Designing a nanobody against a mannose-binding lectin

A lone tyrosine is the only aromatic residue at our site on the target, a mannose-binding lectin from Mycobacteriales. It sits on a strand near a valine, a glutamine and a lysine, with loops rich in aspartate around them. Our binder is a nanobody of 113 residues. Every structure and outcome here comes from computation, and no affinity has been measured.

The target, which may be one domain of the full protein: MGDTLTEGQKLEKGGSLTSNNGAYTLTLQDDGNLVLEARGQAVWSTSTNGQDVVRAEVQTDGNFVLYTSEKPVWHTDTKGKKDVKLVLQDDRNLVLYAADGPAWSSKTETSEPPPPAPEAAAPEPEVAPAAVEEPAPPAGT

The starting binder: DVQLVESGGGLVQPGGSLRLSCAASESSFFSYPLAWYRQGPGEQRELVAVIFGIDVTNYADSVKGRFTISRDNAKNMVYLLMSNLRPEDTAVYYCNRYLGGPWGQGTQVTVSS

A model of the two together, with the target as the first chain:
Amino acid sequence: MGDTLTEGQKLEKGGSLTSNNGAYTLTLQDDGNLVLEARGQAVWSTSTNGQDVVRAEVQTDGNFVLYTSEKPVWHTDTKGKKDVKLVLQDDRNLVLYAADGPAWSSKTETSEPPPPAPEAAAPEPEVAPAAVEEPAPPAGT
Amino acid sequence: DVQLVESGGGLVQPGGSLRLSCAASESSFFSYPLAWYRQGPGEQRELVAVIFGIDVTNYADSVKGRFTISRDNAKNMVYLLMSNLRPEDTAVYYCNRYLGGPWGQGTQVTVSS
Repeated sequence: MGDTLTEGQKLEKGGSLTSNNGAYTLTLQDDGNLVLEARGQAVWSTSTNGQDVVRAEVQTDGNFVLYTSEKPVWHTDTKGKKDVKLVLQDDRNLVLYAADGPAWSSKTETSEPPPPAPEAAAPEPEVAPAAVEEPAPPAGT
Repeated sequence: DVQLVESGGGLVQPGGSLRLSCAASESSFFSYPLAWYRQGPGEQRELVAVIFGIDVTNYADSVKGRFTISRDNAKNMVYLLMSNLRPEDTAVYYCNRYLGGPWGQGTQVTVSS
């Protein structure tokens, strides 16, 4: 609920963060992808669709990790960072902050104003590859 | 660059309270985690409080339980409510983005012993 996950918190299937301005969402979709959308239009993802991801967790060891029921399949590689917070910002960026500074970012910030709230139907999605690729090493490091 | 204006400082007795306010010239400032810092005479600027998103906060141990950071994004304001003030809280207080700069002029808080 809200725009921030702290240590020990997670998204489960269908769970989401929403930026404070309401324009951006980060959703763990039922297909296992974690997708950042601007008013329903995908701008970034972990590209984990097709894997049975059941949670995305900010761990007390400082890592942010996507798990299937038995194994990690994607992580920010931030183990060892302290007091981490994952924040979906009103500039569209997803940032994992640690006590010593930003530790990881999706690098999706924009200076453009957020799209207006939907009153009309959103444009149909572009026919495009599922998401922008990020490295998706297994967690456990 | 963003212009930052801190206000609400003043002279108070030990045990007193103050509420600091911060305005910024650009609304994009409020897209970030926001923080209050302070700098005593001859000291380095130190982090006092930070707010991530709407309501997730961290505080320096020296102020925990006495200070409360908050934000009102509709009004483009960030606040620091300071209670039970002590002489060691005397400093110039600054707002900024978490781990950001440049800095405003700050607002002086003086707690007389």

Residues are numbered sequentially along each chain, with no antibody numbering scheme. At the start, the binder's CDR1 loop sets S31 against target D90 and D91, and P33 against target Y97. In CDR2, F52 covers target K85, V87 and Y97, while I54 and V56 meet the target's N-terminal region. In CDR3, Y98 hydrogen-bonds to the backbone of target A99, and L99 touches target G101. Each candidate makes one swap in the incumbent, the best design so far, and is judged against it.

1. Problem: With L99->F in CDR3, does the binder become less sticky toward the target? Solution: No, it is predicted to become stickier. The leucine reached only target G101, whereas the phenylalanine spreads across target A99, D100 and G101. Binder Y98 gives up its hydrogen bond to the backbone of target A99, but a broad ring lying over this exposed turn seems to repay that cost. This candidate becomes the incumbent.

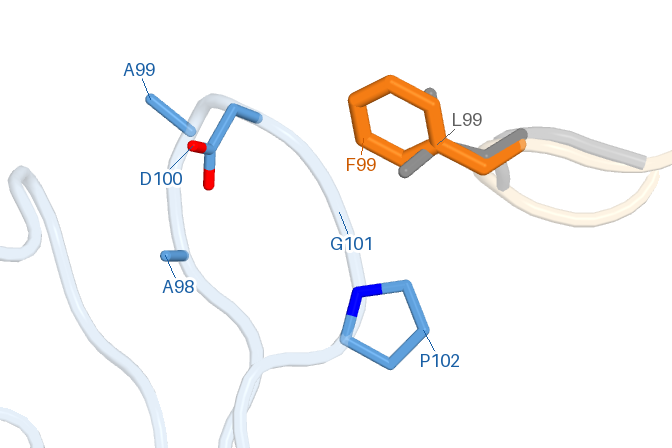
L99->F beside target A98 through P102, with the old side chain gray, the new one orange and target residues blue. Each close-up shows one of several predicted models, with close polar atoms joined by dashes; some don't hold up in repeat predictions, and the text doesn't count them.

2. Problem: Gain, loss or no change from F99->G? Solution: A predicted loss. Glycine has no side chain to offer, and the contacts with target A99, D100 and G101 disappear. Binder Y98 recovers its hydrogen bond, which apparently cannot make up for the missing ring. We keep F99.

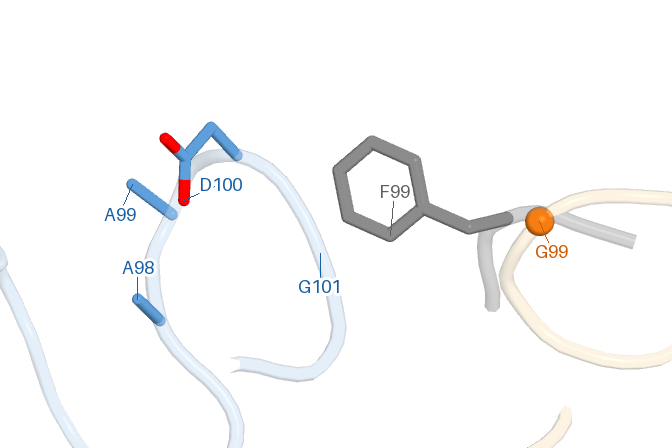
F99->G beside target A98, A99, D100 and G101.

3. Problem: Should we worry that S31->K in CDR1 might wreck binding? Solution: Yes, binding is predicted to worsen sharply. The serine nestles against target D90 and D91, so a positive lysine might look like a natural partner, yet the variant cannot be placed on the target with confidence. Perhaps the loops approach too closely here for so long a side chain. S31 stays.

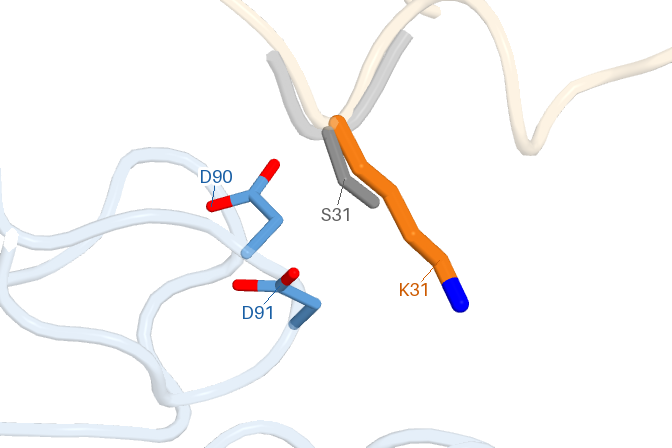
S31->K beside target D90 and D91.

4. Problem: Would P33->G in CDR1 bind better or worse than the incumbent? Solution: Far worse, by prediction. The proline rests against the ring of target Y97, and with glycine no reliable complex emerges. Proline both stiffens a backbone and presents a compact nonpolar surface, and losing either could explain the result. We keep P33.

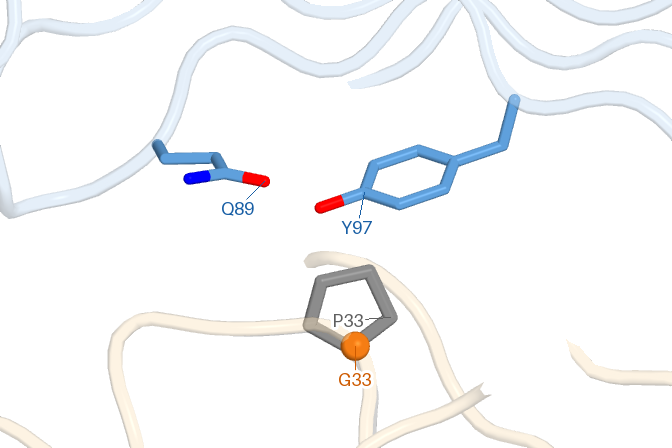
P33->G near target Q89 and Y97, with the variant laid onto the earlier design's pose.

5. Problem: Does Y98->L in CDR3 make the binder less sticky? Solution: No, it is modelled as about equally sticky. Leucine leans on target Y97 just as the tyrosine does, suggesting that the aromatic ring and hydroxyl are dispensable. Elsewhere, binder S31 gains a backbone hydrogen bond with target D90, and binder F99 trades target A99 for Y97 and P102. These shifts bring no net advantage, so the incumbent stands.

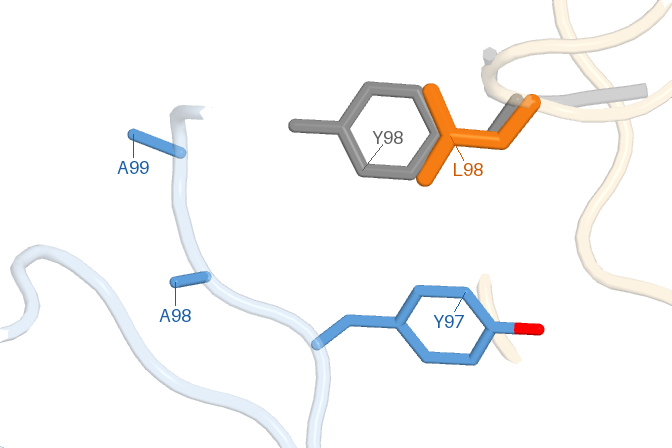
Y98->L beside target Y97, A98 and A99.

6. Problem: Gain, loss or no change from G53->S in CDR2? Solution: A large predicted loss. The glycine only grazes target D3, T4 and V87, yet with serine the binding arrangement becomes uncertain. There may be no room for even a small side chain, or the loop may need a backbone bend that glycine adopts most easily. G53 stays.

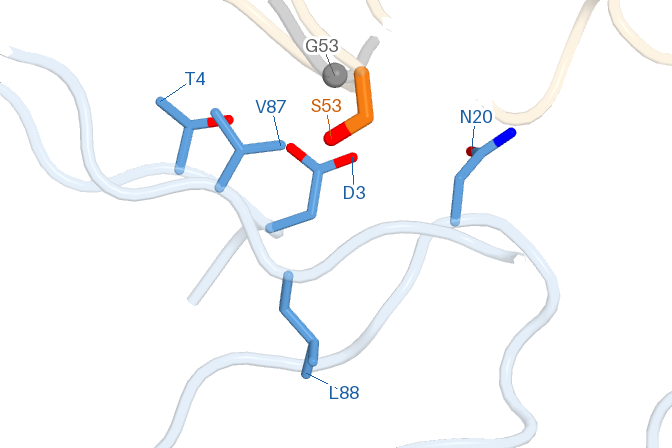
G53->S near target D3, T4, N20, V87 and L88, with the variant laid onto the earlier design's pose.

7. Problem: Is F30->N in CDR1 cause for concern? Solution: Yes, binding is expected to weaken. Both residues merely brush target D90, so the contacts do not explain the drop. The phenylalanine may help support the binder's own loop, though that is conjecture. We keep F30.

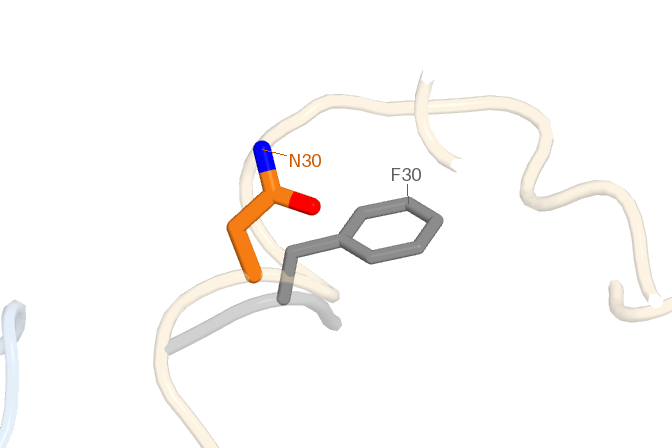
F30->N, with no target residue close enough to be drawn.

8. Problem: Would Y32->A in CDR1 bind better or worse than the incumbent? Solution: Neither; the prediction is about the same. The tyrosine skims target Q89, D91 and Y97, and alanine keeps a faint touch on Q89 and Y97. Meanwhile binder S31 forms a backbone hydrogen bond with target D90, and binder P33 settles against target V87 and Q89. The ring seems to contribute little that small adjustments cannot replace. The incumbent is unchanged.

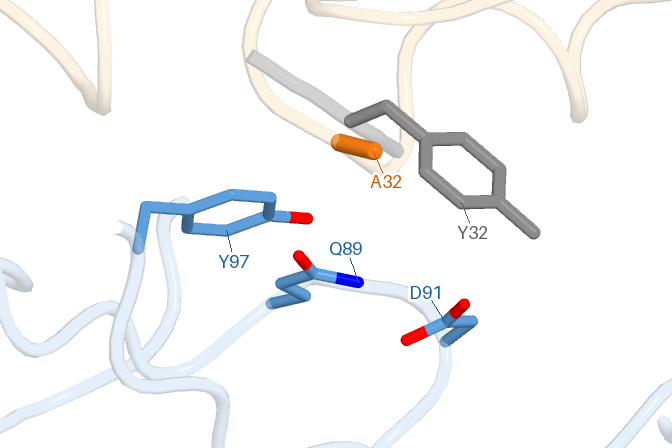
Y32->A beside target Q89, D91 and Y97.

9. Problem: With Y32->R, does the binder lose stickiness? Solution: No, it is predicted to grow stickier. Arginine lies firmly against target Q89, which the tyrosine only skimmed, and brings positive charge near target D91. Binder S31 gains the backbone bond with target D90, binder P33 reaches target Q89, and binder F99 shifts from target A99 to P102. Alanine produced similar changes at S31 and P33 without benefit, so the arginine's own reach and charge probably matter. R32 joins F99 in the new incumbent.

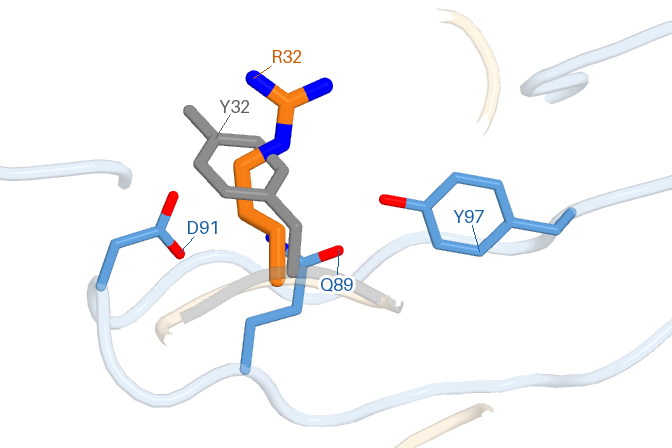
Y32->R beside target Q89, D91 and Y97.

10. Problem: Gain, loss or no change from I54->R in CDR2? Solution: A large predicted gain. Both residues make a backbone hydrogen bond with target D3 and rest against target N20, so the contacts alone do not account for it. Plausibly, a long, positive side chain suits this polar, acidic edge better than a greasy isoleucine does. The incumbent now carries R32, R54 and F99.

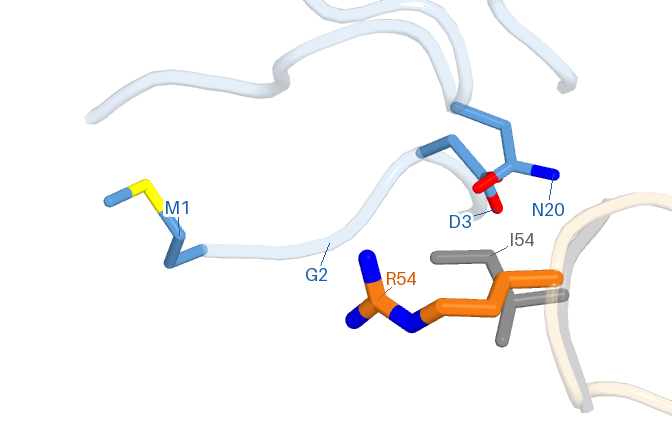
I54->R beside target M1, G2, D3 and N20.

11. Problem: Should we fear that V56->D in CDR2 will spoil binding? Solution: Yes, it is predicted to become much worse. The valine fits against target T4 and K85. Aspartate keeps T4 but, far from pairing with the lysine, loses that contact and puts negative charge close to target D3. Binder F99 also slips off target P102. Repulsion and the loss of a nonpolar fit probably both contribute. V56 stays.

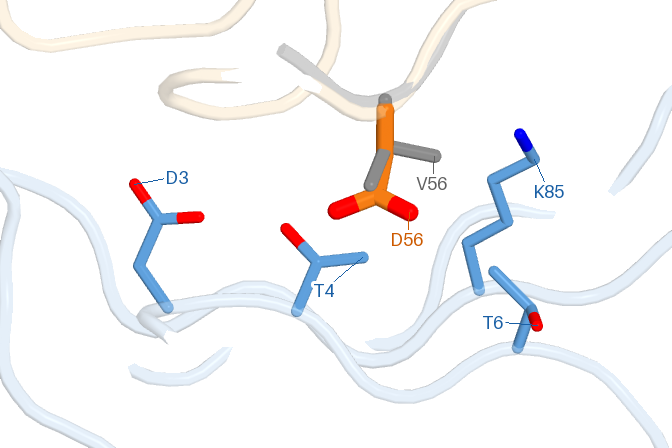
V56->D beside target D3, T4, T6 and K85.

12. Problem: Would F52->E in CDR2 bind better or worse than the incumbent? Solution: Far worse, according to the prediction. The phenylalanine spans target K85, V87 and Y97, and the glutamate variant finds no dependable placement. Although a lysine is nearby, this patch is largely nonpolar, and covering it with a carboxylate would likely be costly. We keep F52.

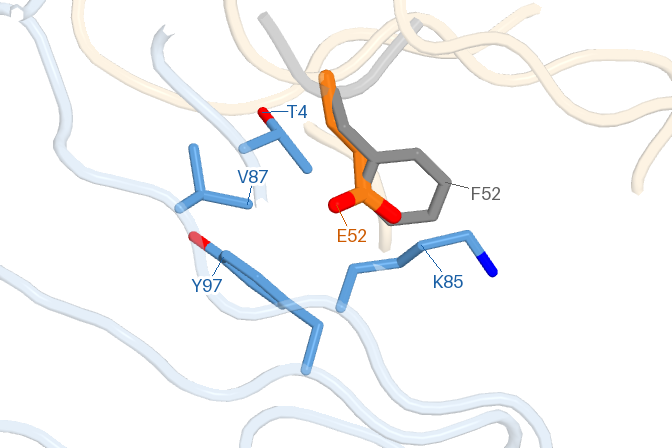
F52->E near target T4, K85, V87 and Y97, with the variant laid onto the earlier design's pose.

13. Problem: Does V56->L leave the binder less sticky? Solution: Yes, less sticky in the model. Leucine keeps target T4 and K85 and adds T6, while binder R54 gains a hydrogen bond to target N20. More contacts evidently need not mean a better design, and they leave this drop unexplained. Valine's compact, branched shape may simply fit better, and we retain it.

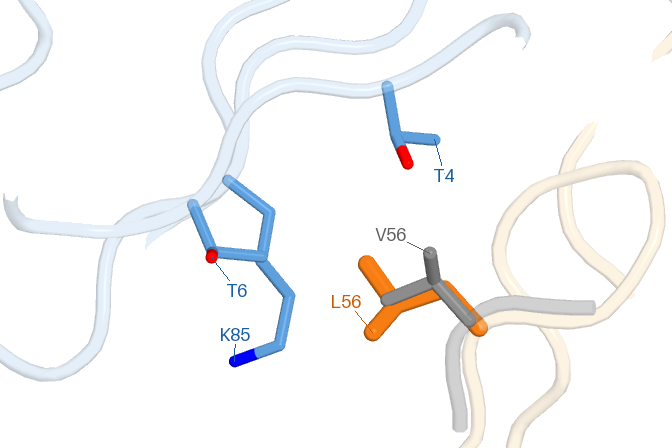
V56->L beside target T4, T6 and K85.

14. Problem: Gain, loss or no change from V56->G? Solution: A large predicted loss. Glycine holds neither target T4 nor K85, and the neighboring binder D55 now comes close to the like charge of target D3. Taken with aspartate and leucine, this suggests that the position wants a nonpolar side chain of about valine's size. V56 stays.

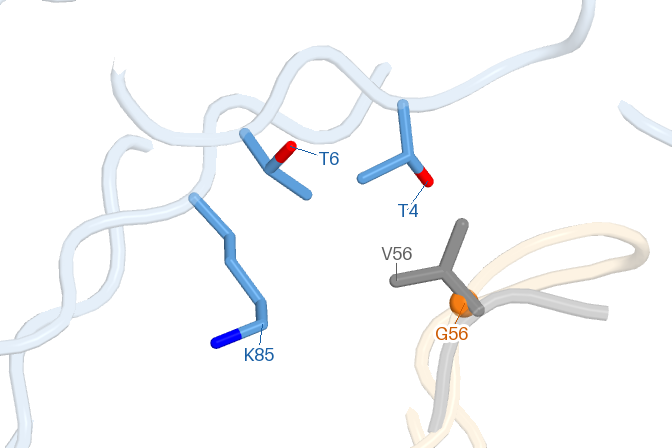
V56->G beside target T4, T6 and K85.

15. Problem: Need we worry about Y98->V? Solution: Yes, binding is predicted to worsen. Valine still touches target Y97, and binder F99 gains a contact there too, so no lost contact explains the outcome. Leucine was tolerated in an earlier incumbent; perhaps the shorter valine, branching close to the backbone, fills the space less well than leucine or tyrosine. We keep Y98.

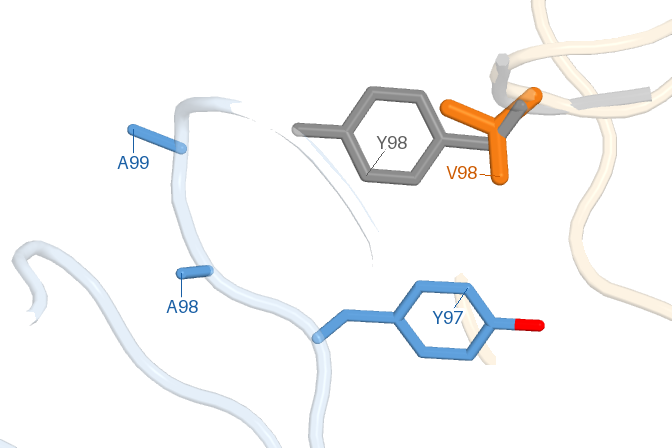
Y98->V beside target Y97, A98 and A99.

16. Problem: Would P33->I bind better or worse than the incumbent? Solution: Much worse, as computed. Isoleucine keeps the proline's contacts with target Q89 and Y97 and adds V87, but binder R32 loses its hold on Q89. Since both a smaller and a larger residue fare badly, proline's particular shape and backbone restraint seem to be what suit this spot. P33 stays.

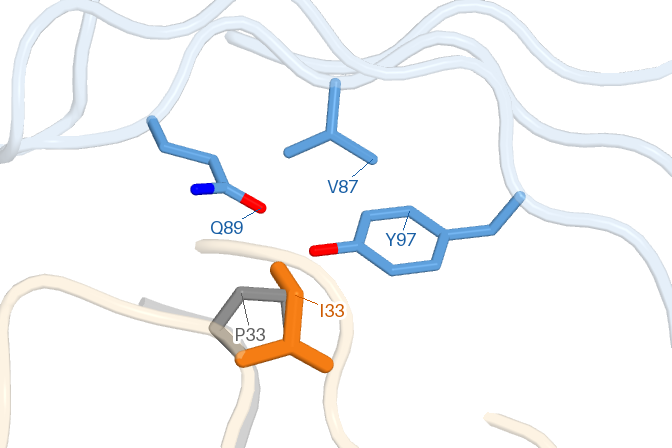
P33->I beside target V87, Q89 and Y97, with the old binder laid onto the new pose.

17. Problem: With F52->I, does the binder become less sticky? Solution: Yes, it is predicted to be far less sticky. Isoleucine still meets target K85 and V87 but no longer reaches Y97, and a new hydrogen bond from binder R54 to target N20 does not rescue it. Alongside the glutamate result, this implies that being nonpolar is not enough and that the ring's breadth matters. We keep F52.

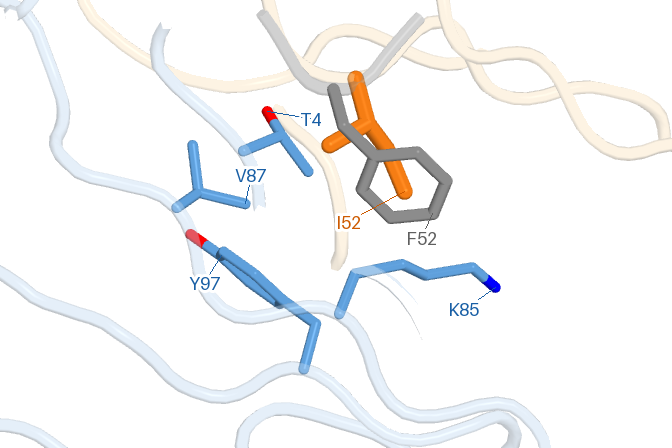
F52->I beside target T4, K85, V87 and Y97.

18. Problem: Gain, loss or no change from F99->N? Solution: A predicted loss. The phenylalanine covers target D100, G101 and P102, whereas the small, polar asparagine keeps only P102. Binder Y98 regains its hydrogen bond to the backbone of target A99, as it did with glycine, and again covering the turn appears to be worth more. F99 stays.

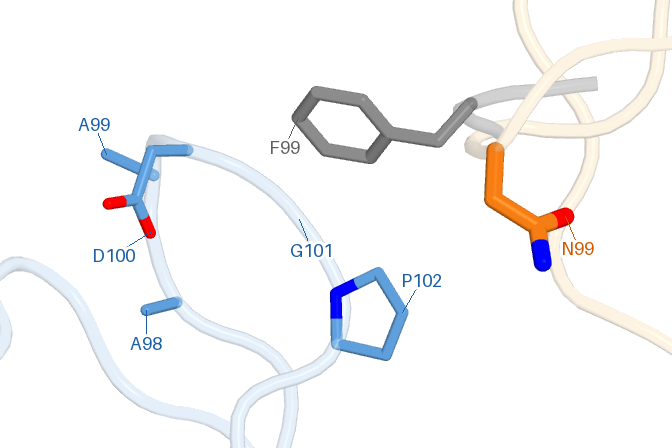
F99->N beside target A98, A99, D100, G101 and P102.

The best design overall is candidate 10, which carries Y32->R, I54->R and L99->F. It is predicted to bind far better than the starting design, and its modelled interface is a confident one. In that final model, binder R32 also forms a salt bridge with target D91.

The final binder: DVQLVESGGGLVQPGGSLRLSCAASESSFFSRPLAWYRQGPGEQRELVAVIFGRDVTNYADSVKGRFTISRDNAKNMVYLLMSNLRPEDTAVYYCNRYFGGPWGQGTQVTVSS

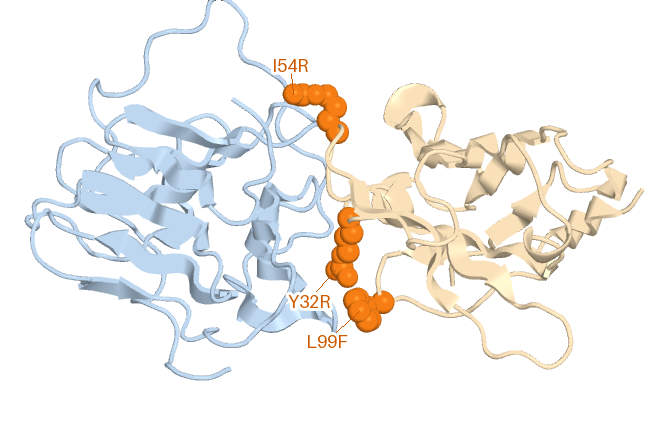
The whole final complex, with the target pale blue, the binder pale orange and the side chains that differ from the start as orange spheres.

So what does this target want from a binder? At the center, the predictions favor a close nonpolar fit: an aromatic ring at binder position 52 across target K85, V87 and Y97, proline at 33 against target Q89 and Y97, and a compact valine at 56 against target T4 and K85. In CDR3 they favor phenylalanine at 99 over the target's D100 to P102 turn, and a sizeable residue such as tyrosine or leucine at 98 beside target Y97.

At the acidic edges, they favor arginine at binder position 32, near target Q89 and D91, and at 54, near target D3 and N20. They also favor keeping the binder's small S31 and G53, along with its F30, although that residue scarcely meets the target.

The predictions argue against acidic residues at binder positions 52 and 56, lysine at 31, any of the tested replacements for P33, and stripping the side chain from 56 or 99. A nearby opposite charge or an extra contact is no guarantee of better predicted binding; the side chain apparently has to fit its place as well.